Engineer: The target is a bacterial plasmid stabilization protein: MVWGVLYHPEVRDDLDQLGAAAANRILDVIEERIINGEPDKSGKPLRASLAGCRRIRTGDTRIVYRVDGKAIQVLIVAVGARRDKEVYDAAERRL

The starting minibinder, 79 residues long, is: NLNGESKMSPRSRREAKYDLKKAKKLAKKVIKRFPQAKKELEKAKKRVKEEAGSLLPVLLYYHAAKRLGKEHEEEARAQ

A model of the two together, with the target as the first chain:
């Protein structure tokens, strides 16, 4: 199954701040674990204000996303490195 | 620099330029081999021009070329 992926507009700034090498690795993970993967079973489900979102951790980075299983689509809500709380705070503000 | 241009560092700009060169080269090969990929890849290339100074459209262009090349290769083998 191949999933469609949409990016929240502010993810552009997230990736620009992380830099090209990190951004490229994140897109590789999105391709493997989301587009061609099982995003509705992969990653850790989040709770409270982020209920309905999931998180993939890869090395120093976190990818917060939301799955629409009926549309077979995923919204990438936020990406960030090392400071887990900052990426979750960003995701909360964007939803 | 916040004057409405890219928020990328000079290093990231250099790496994005390299990634764009890779994306153009791969997209040309994929379109030549699988002409049905042309529409999506030209659309992705257009977004790079429209959003100059952002990493995402450059990386999406590169990753689309990789993905479409792989998908059409697999379809060809399945026949």
């Amino acid at each position: 199954m191949v999933w469609g992926v949409l990016y929240h507009p502010e993810v552009r700034d997230d990736l620009d701040q992380l830099g090209a090498a990190a951004a490229n690795r994140i897109l590789d993970v999105i391709e493997e674990r989301i587009i061609n993967g099982e995003p509705d079973k992969s990653g850790k489900p989040l709770r409270a204000s982020l209920a309905g979102c999931r998180r993939i951790r890869t090395g120093d980075t976190r990818i917060v996303y939301r799955v629409d299983g009926k549309a077979i689509q995923v919204l990438i809500v936020a990406v960030g490195a090392r400071r887990d709380k900052e990426v979750y705070d960003a995701a909360e503000r964007r939803l | 620099n916040l004057n409405g241009e890219s928020k990328m560092s000079p290093r990231s700009r250099r790496e994005a330029k390299y990634d764009l060169k890779k994306a153009k080269k791969l997209a040309k090969k994929v379109i030549k081999r699988f002409p049905q990929a042309k529409k999506e890849l030209e659309k992705a290339k257009k977004r790079v021009k429209e959003e100059a100074g952002s990493l995402l459209p450059v990386l999406l262009y590169y990753h689309a070329a990789k993905r479409l090349g792989k998908e059409h290769e697999e379809e060809a083998r399945a026949q």

What is the site like?

Analyst: It is mostly helical. The target offers nonpolar surface at Tyr7, Leu15, Ala20, Ala23 and Leu27, alongside polar Asn24 and charged Arg12, Asp16, Asp28 and Glu31. All structures and binding changes here are computed predictions, not laboratory measurements.

Engineer: The first mutation is Met8Glu, in a binder loop where methionine rests against target Asp16. What happens?

Analyst: Predicted affinity falls sharply, and no reliable binding pose emerges. Placing one carboxylate beside another probably causes repulsion.

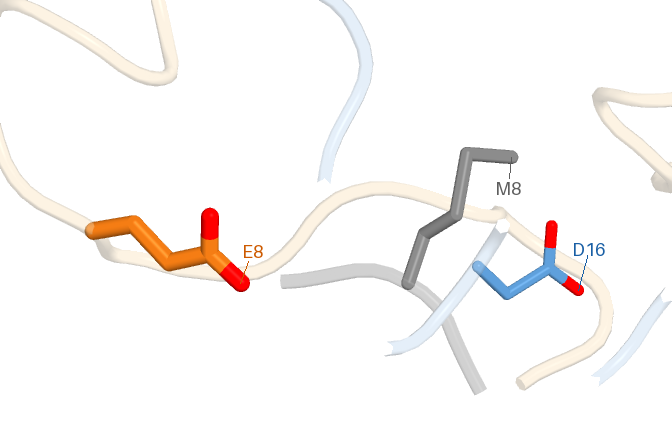
Met8Glu near target Asp16, overlaid on the earlier pose, with the old side chain gray, the new one orange and target residues blue. Each close-up shows one of several predicted models, with close polar atoms joined by dashes; the text goes by what most predictions agree on, which may be fewer bonds.

Engineer: What about Pro57Ala? That proline in binder helix 3 has no consistent target contact.

Analyst: The design underperforms in silico, and its placement becomes uncertain. Contacts don't explain this, though proline may help shape the helix.

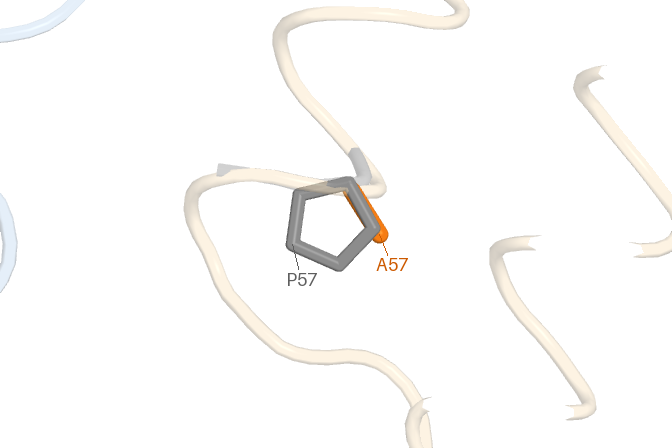
Pro57Ala, with no target residue close enough to show.

Engineer: Leu59Val changes a helix 3 leucine lying against target Ala23, Asn24 and Leu27.

Analyst: Predicted affinity drops steeply, leaving no dependable pose. Valine is shorter and less suited to helices, so it may fail to fill that space.

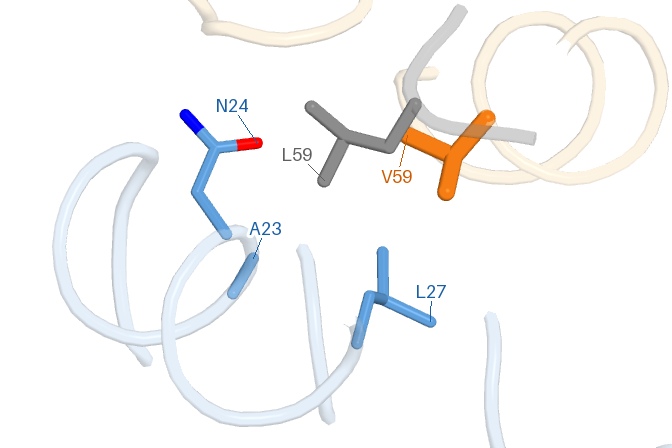
Leu59Val with target Ala23, Asn24 and Leu27.

Engineer: And Arg67Tyr, further along that helix, where arginine just grazes target Glu31?

Analyst: It underperforms in silico. Tyrosine hydrogen-bonds to target Asp28 and leans on Glu31, but these contacts may not repay losing a positive charge near acidic residues.

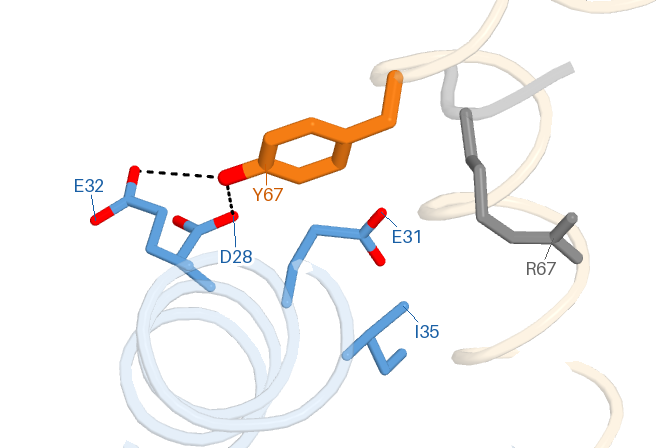
Arg67Tyr with target Asp28, Glu31, Glu32 and Ile35.

Engineer: Ala52Gly alters a loop residue with no lasting hold on the target.

Analyst: Predicted affinity rises, and this becomes the parent sequence for subsequent mutations. Glycine makes no steady contact either, but binder Ser12 gains a hydrogen bond to the backbone of target Ala20, and binder Ser54 gains one to target Asp16. A more flexible loop may let the binder settle differently.

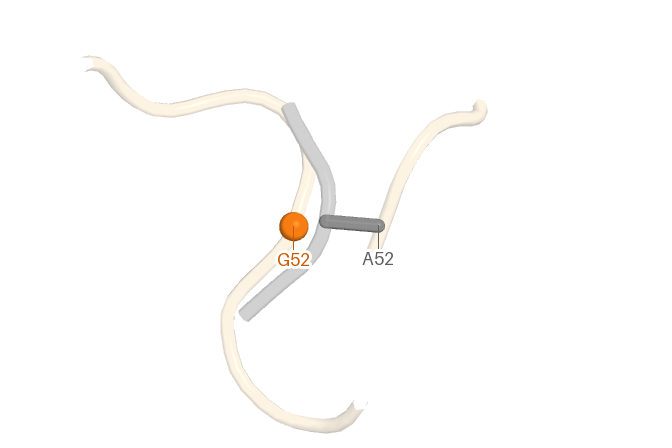
Ala52Gly, with no target residue in drawing range.

Engineer: How does Glu5Leu fare? This loop glutamate has no regular partner on the target.

Analyst: Predicted affinity falls. Leucine finds no partner, and both new serine hydrogen bonds disappear, suggesting an indirect effect.

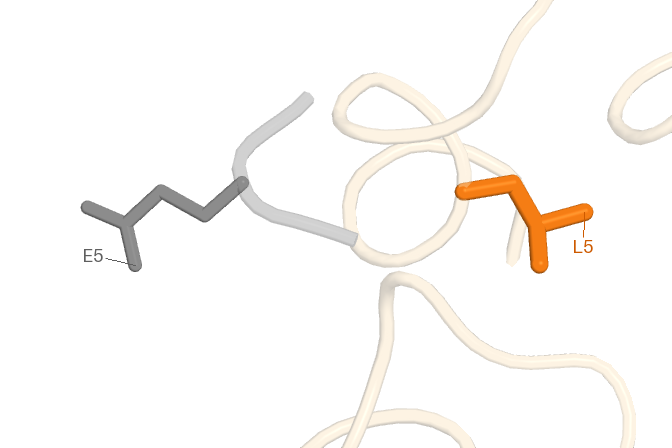
Glu5Leu, with the old binder overlaid on the new pose and no target residue nearby.

Engineer: Met8Tyr returns to the loop methionine against target Asp16.

Analyst: It underperforms the parent sequence in silico. Tyrosine still touches Asp16, but binder Ser12 loses its bond to target Ala20. The bulkier ring may shift this region.

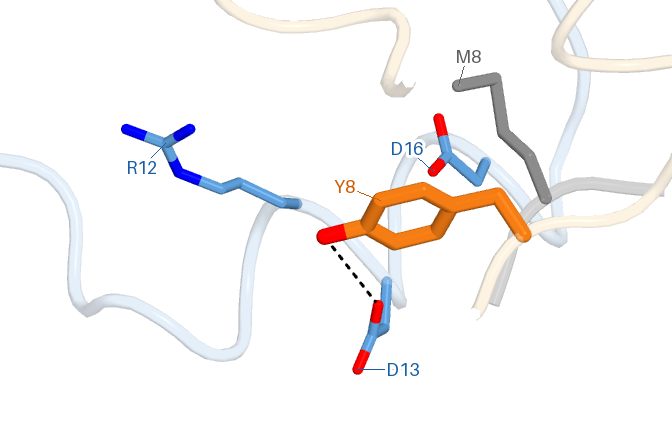
Met8Tyr with target Arg12, Asp13 and Asp16, the old binder overlaid on the new pose.

Engineer: What of Leu60Phe, where the helix 3 leucine meets target Tyr7?

Analyst: There is a large fall in predicted affinity, with no trustworthy pose. The space probably cannot accommodate a rigid phenyl ring.

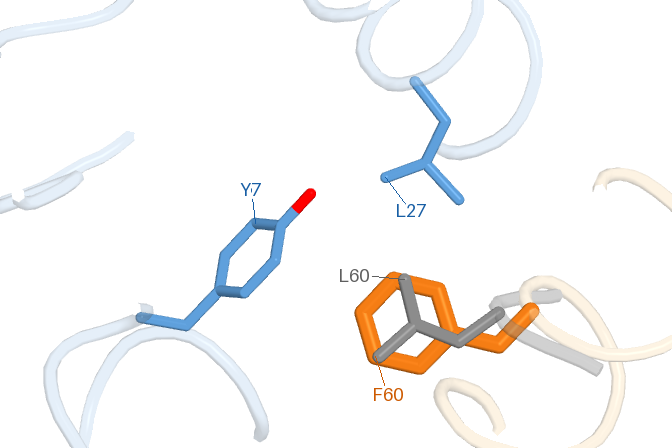
Leu60Phe with target Tyr7 and Leu27.

Engineer: Glu51Lys replaces a helix 2 glutamate that lies against target Arg12 and forms a salt bridge with it.

Analyst: This design underperforms badly in silico and cannot be placed with confidence. Reversing the charge likely turns attraction into repulsion.

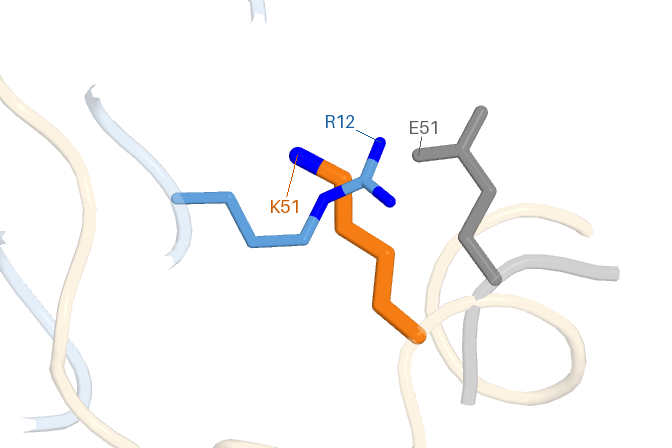
Glu51Lys overlaid on the earlier pose, beside target Arg12.

Engineer: And His63Asn? In helix 3, histidine hydrogen-bonds to target Asn24 and contacts Leu27 and Asp28.

Analyst: Predicted affinity falls. Asparagine only brushes target Leu27 and Glu31, although binder Lys7 gains contact with target Asp13. The smaller side chain seems unable to span histidine's partners.

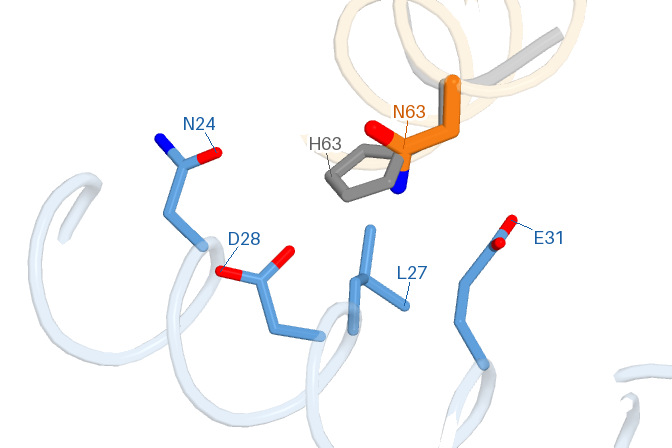
His63Asn with target Asn24, Leu27, Asp28 and Glu31.

Engineer: Asp19Tyr is in helix 1, where the aspartate makes no steady target contact.

Analyst: It outperforms the parent sequence in silico and is carried forward with Ala52Gly. Tyrosine lies against target Ala20 and Asn24, while the hydrogen bonds from binder Ser12 and Ser54 are lost. The ring probably covers surface that aspartate cannot reach, outweighing those losses.

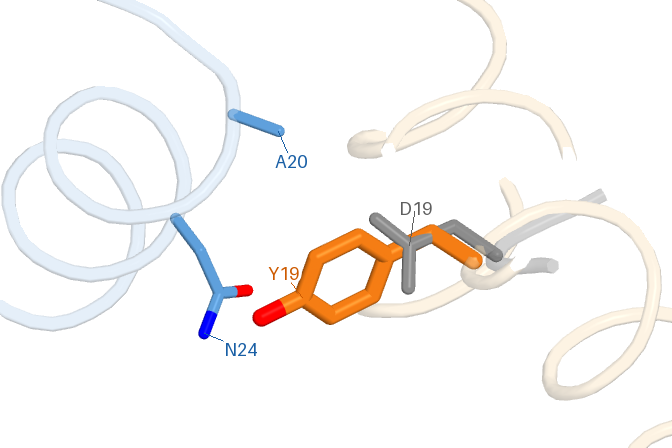
Asp19Tyr with target Ala20 and Asn24.

Engineer: What about His63Arg? The histidine now hydrogen-bonds to target Asn24 and Asp28 and still touches Leu27.

Analyst: Predicted affinity rises, so the mutation joins the parent sequence. Arginine keeps the Asn24 bond and Leu27 packing, adds a hydrogen bond to the Leu27 backbone, and forms salt bridges with target Asp28 and Glu31. Binder Lys66 loses its bridge to Asp28, while binder Ser12 gains contact with target Asp16. Arginine's length and charge appear to suit the acidic pair.

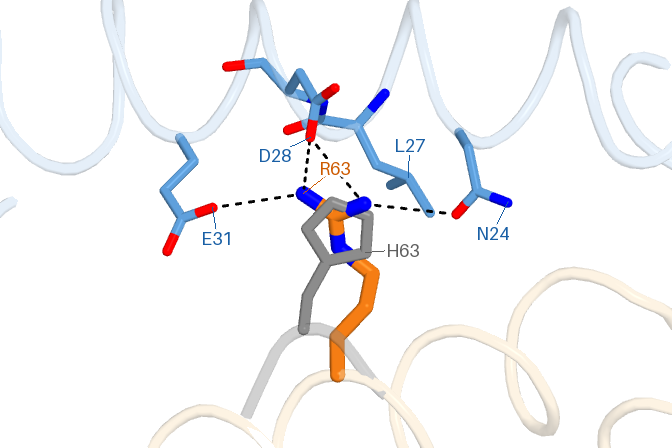
His63Arg with target Asn24, Leu27, Asp28 and Glu31.

Engineer: Glu5Val revisits the loop glutamate that lacks a target partner.

Analyst: Predicted affinity is essentially unchanged, and the mutation is not kept. Valine also makes no steady contact.

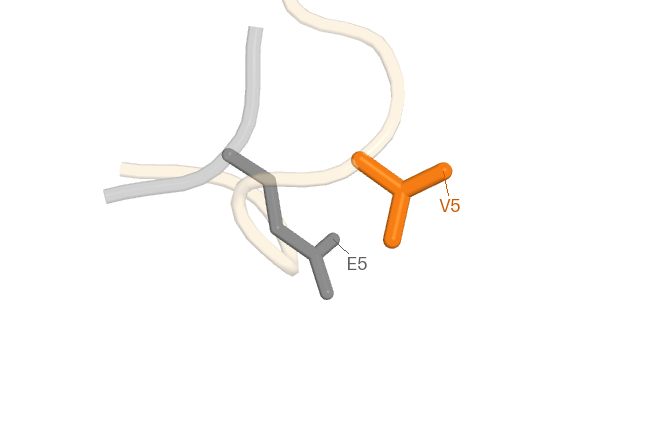
Glu5Val, with the old binder overlaid on the new pose and no target residue nearby.

Engineer: Arg63Tyr swaps out the arginine bridging target Asp28 and Glu31.

Analyst: The design underperforms by a wide margin in silico. Tyrosine hydrogen-bonds to target Asn24 and Asp28 and touches Leu27, but both salt bridges vanish. Binder Ser12 and Leu59 also lose packing against target Asp16 and Asn24, respectively. Lost charge and an awkward ring may both contribute.

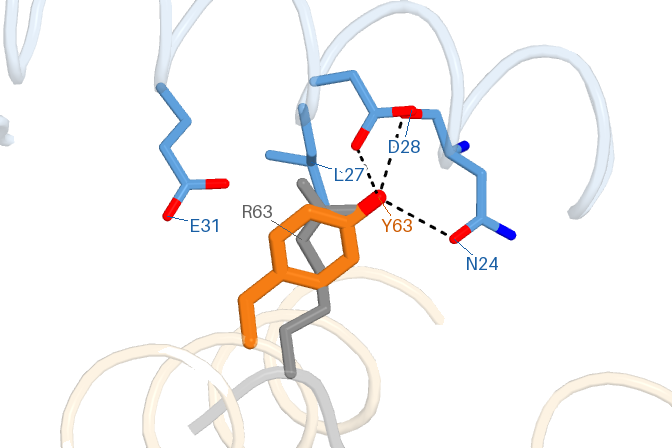
Arg63Tyr with target Asn24, Leu27, Asp28 and Glu31.

Engineer: Arg14Asp reverses a helix 1 charge that has no consistent target contact.

Analyst: Predicted affinity holds about level, and the parent sequence stays. Aspartate doesn't engage the target either, which probably explains the tolerance.

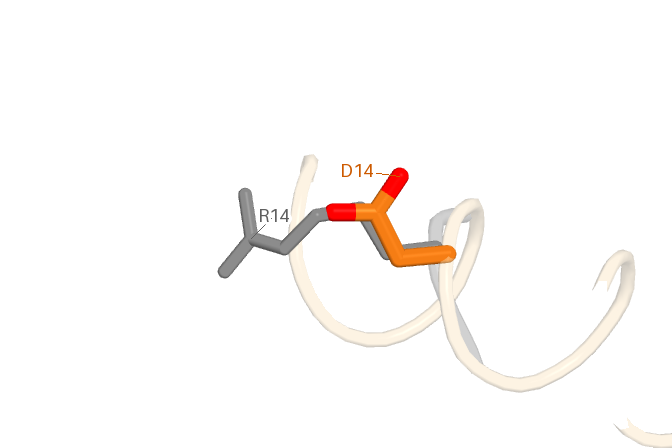
Arg14Asp, with no target residue close enough to show.

Engineer: And Leu56Asp? This helix 3 leucine nestles among target Tyr7, Arg12 and Leu15.

Analyst: Predicted affinity plunges, and no convincing pose remains. Burying a carboxylate in this largely nonpolar spot is probably costly, even with an arginine nearby.

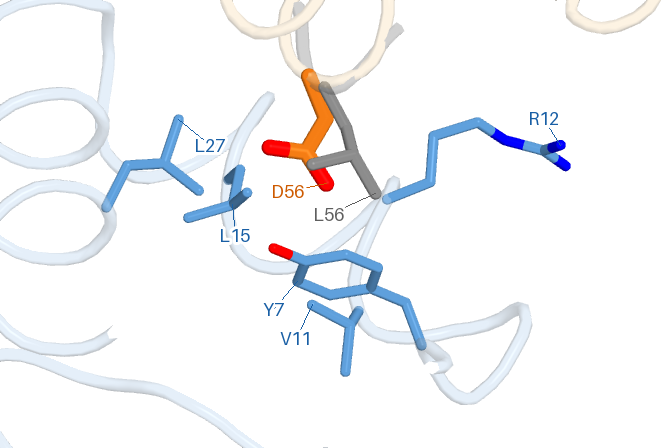
Leu56Asp overlaid on the earlier pose, with target Tyr7, Val11, Arg12, Leu15 and Leu27.

Engineer: Ser54Trp changes a loop serine that now only skims target Arg12 and Asp16.

Analyst: It roughly ties in silico and is not retained. Tryptophan presses against both residues, and binder Ser9 and Ser12 gain hydrogen bonds to Asp16. However, that aspartate loses its contact with binder Met8 and its backbone-mediated bonds with binder Ser12 and Leu55. The gains and losses may cancel.

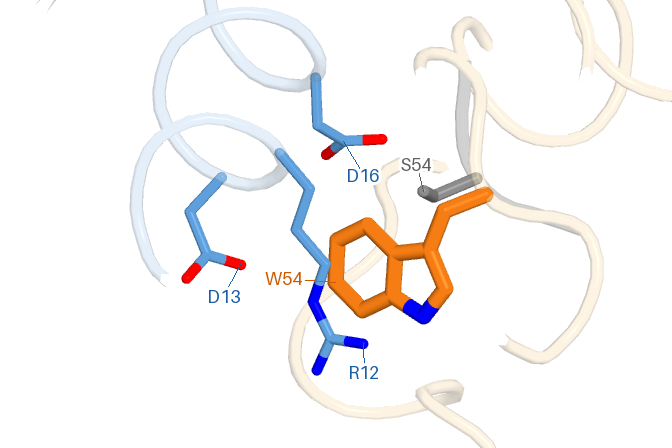
Ser54Trp with target Arg12, Asp13 and Asp16.

Engineer: What does Arg63Gln do, given arginine's contacts with target Asn24, Leu27, Asp28 and Glu31?

Analyst: Predicted affinity falls. Glutamine hydrogen-bonds to Asp28 and the Asn24 backbone and touches Leu27, but forms no salt bridge. Elsewhere, binder Ser54, Leu55 and Leu56 gain contacts while Met8, Ser12 and Leu59 lose some. Neutral hydrogen bonding seems an incomplete substitute for charge.

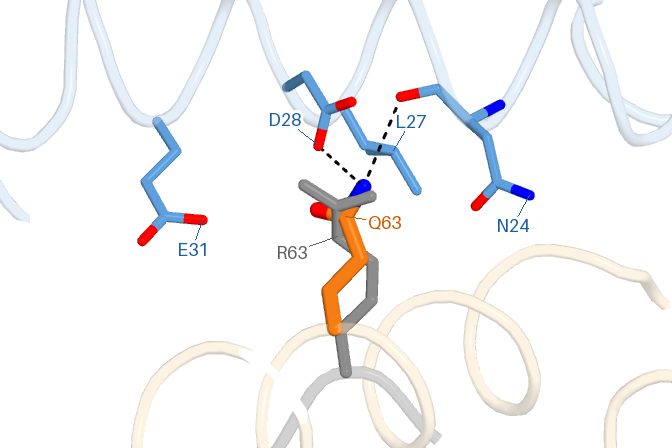
Arg63Gln with target Asn24, Leu27, Asp28 and Glu31.

Engineer: Which design comes out best overall?

Analyst: The one combining Ala52Gly, Asp19Tyr and His63Arg. It far outperforms the start in silico, with a confidently predicted interface: NLNGESKMSPRSRREAKYYLKKAKKLAKKVIKRFPQAKKELEKAKKRVKEEGGSLLPVLLYYRAAKRLGKEHEEEARAQ

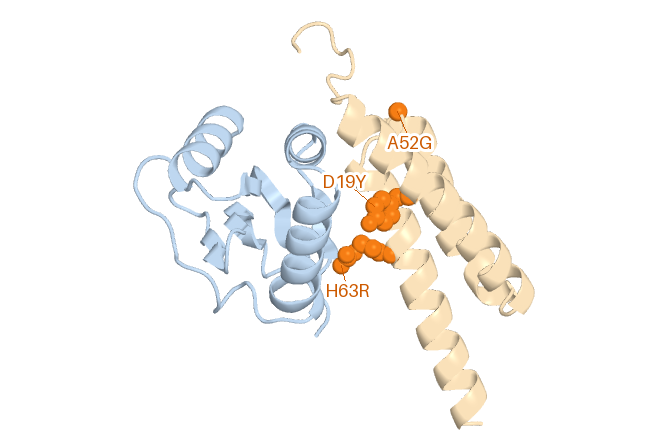
The final complex, with the target pale blue, the binder pale orange and side chains that differ from the start as orange spheres.

Engineer: So what does this target want from a binder?

Analyst: The predictions favor a leucine-rich face on helix 3. Binder Leu55 covers target Gly19 and Ala20, Leu56 meets target Tyr7, Arg12 and Leu15, and Leu59 meets target Ala23, Asn24 and Leu27. Around that face, they favor arginine at binder position 63 for target Asp28 and Glu31, tyrosine at 19 for target Ala20 and Asn24, glutamate at 51 near target Arg12, and methionine at 8 beside target Asp16. Binder Gly52 and Pro57 are each preferred to alanine, perhaps for backbone shape.

They disfavor acids at binder positions 8 and 56, tyrosine at 8, lysine at 51, a shorter side chain at 59, a bulkier one at 60, and neutral replacements for the arginines at 63 and 67. Extra contacts alone do not guarantee higher predicted affinity, so each gain needs weighing against what it displaces.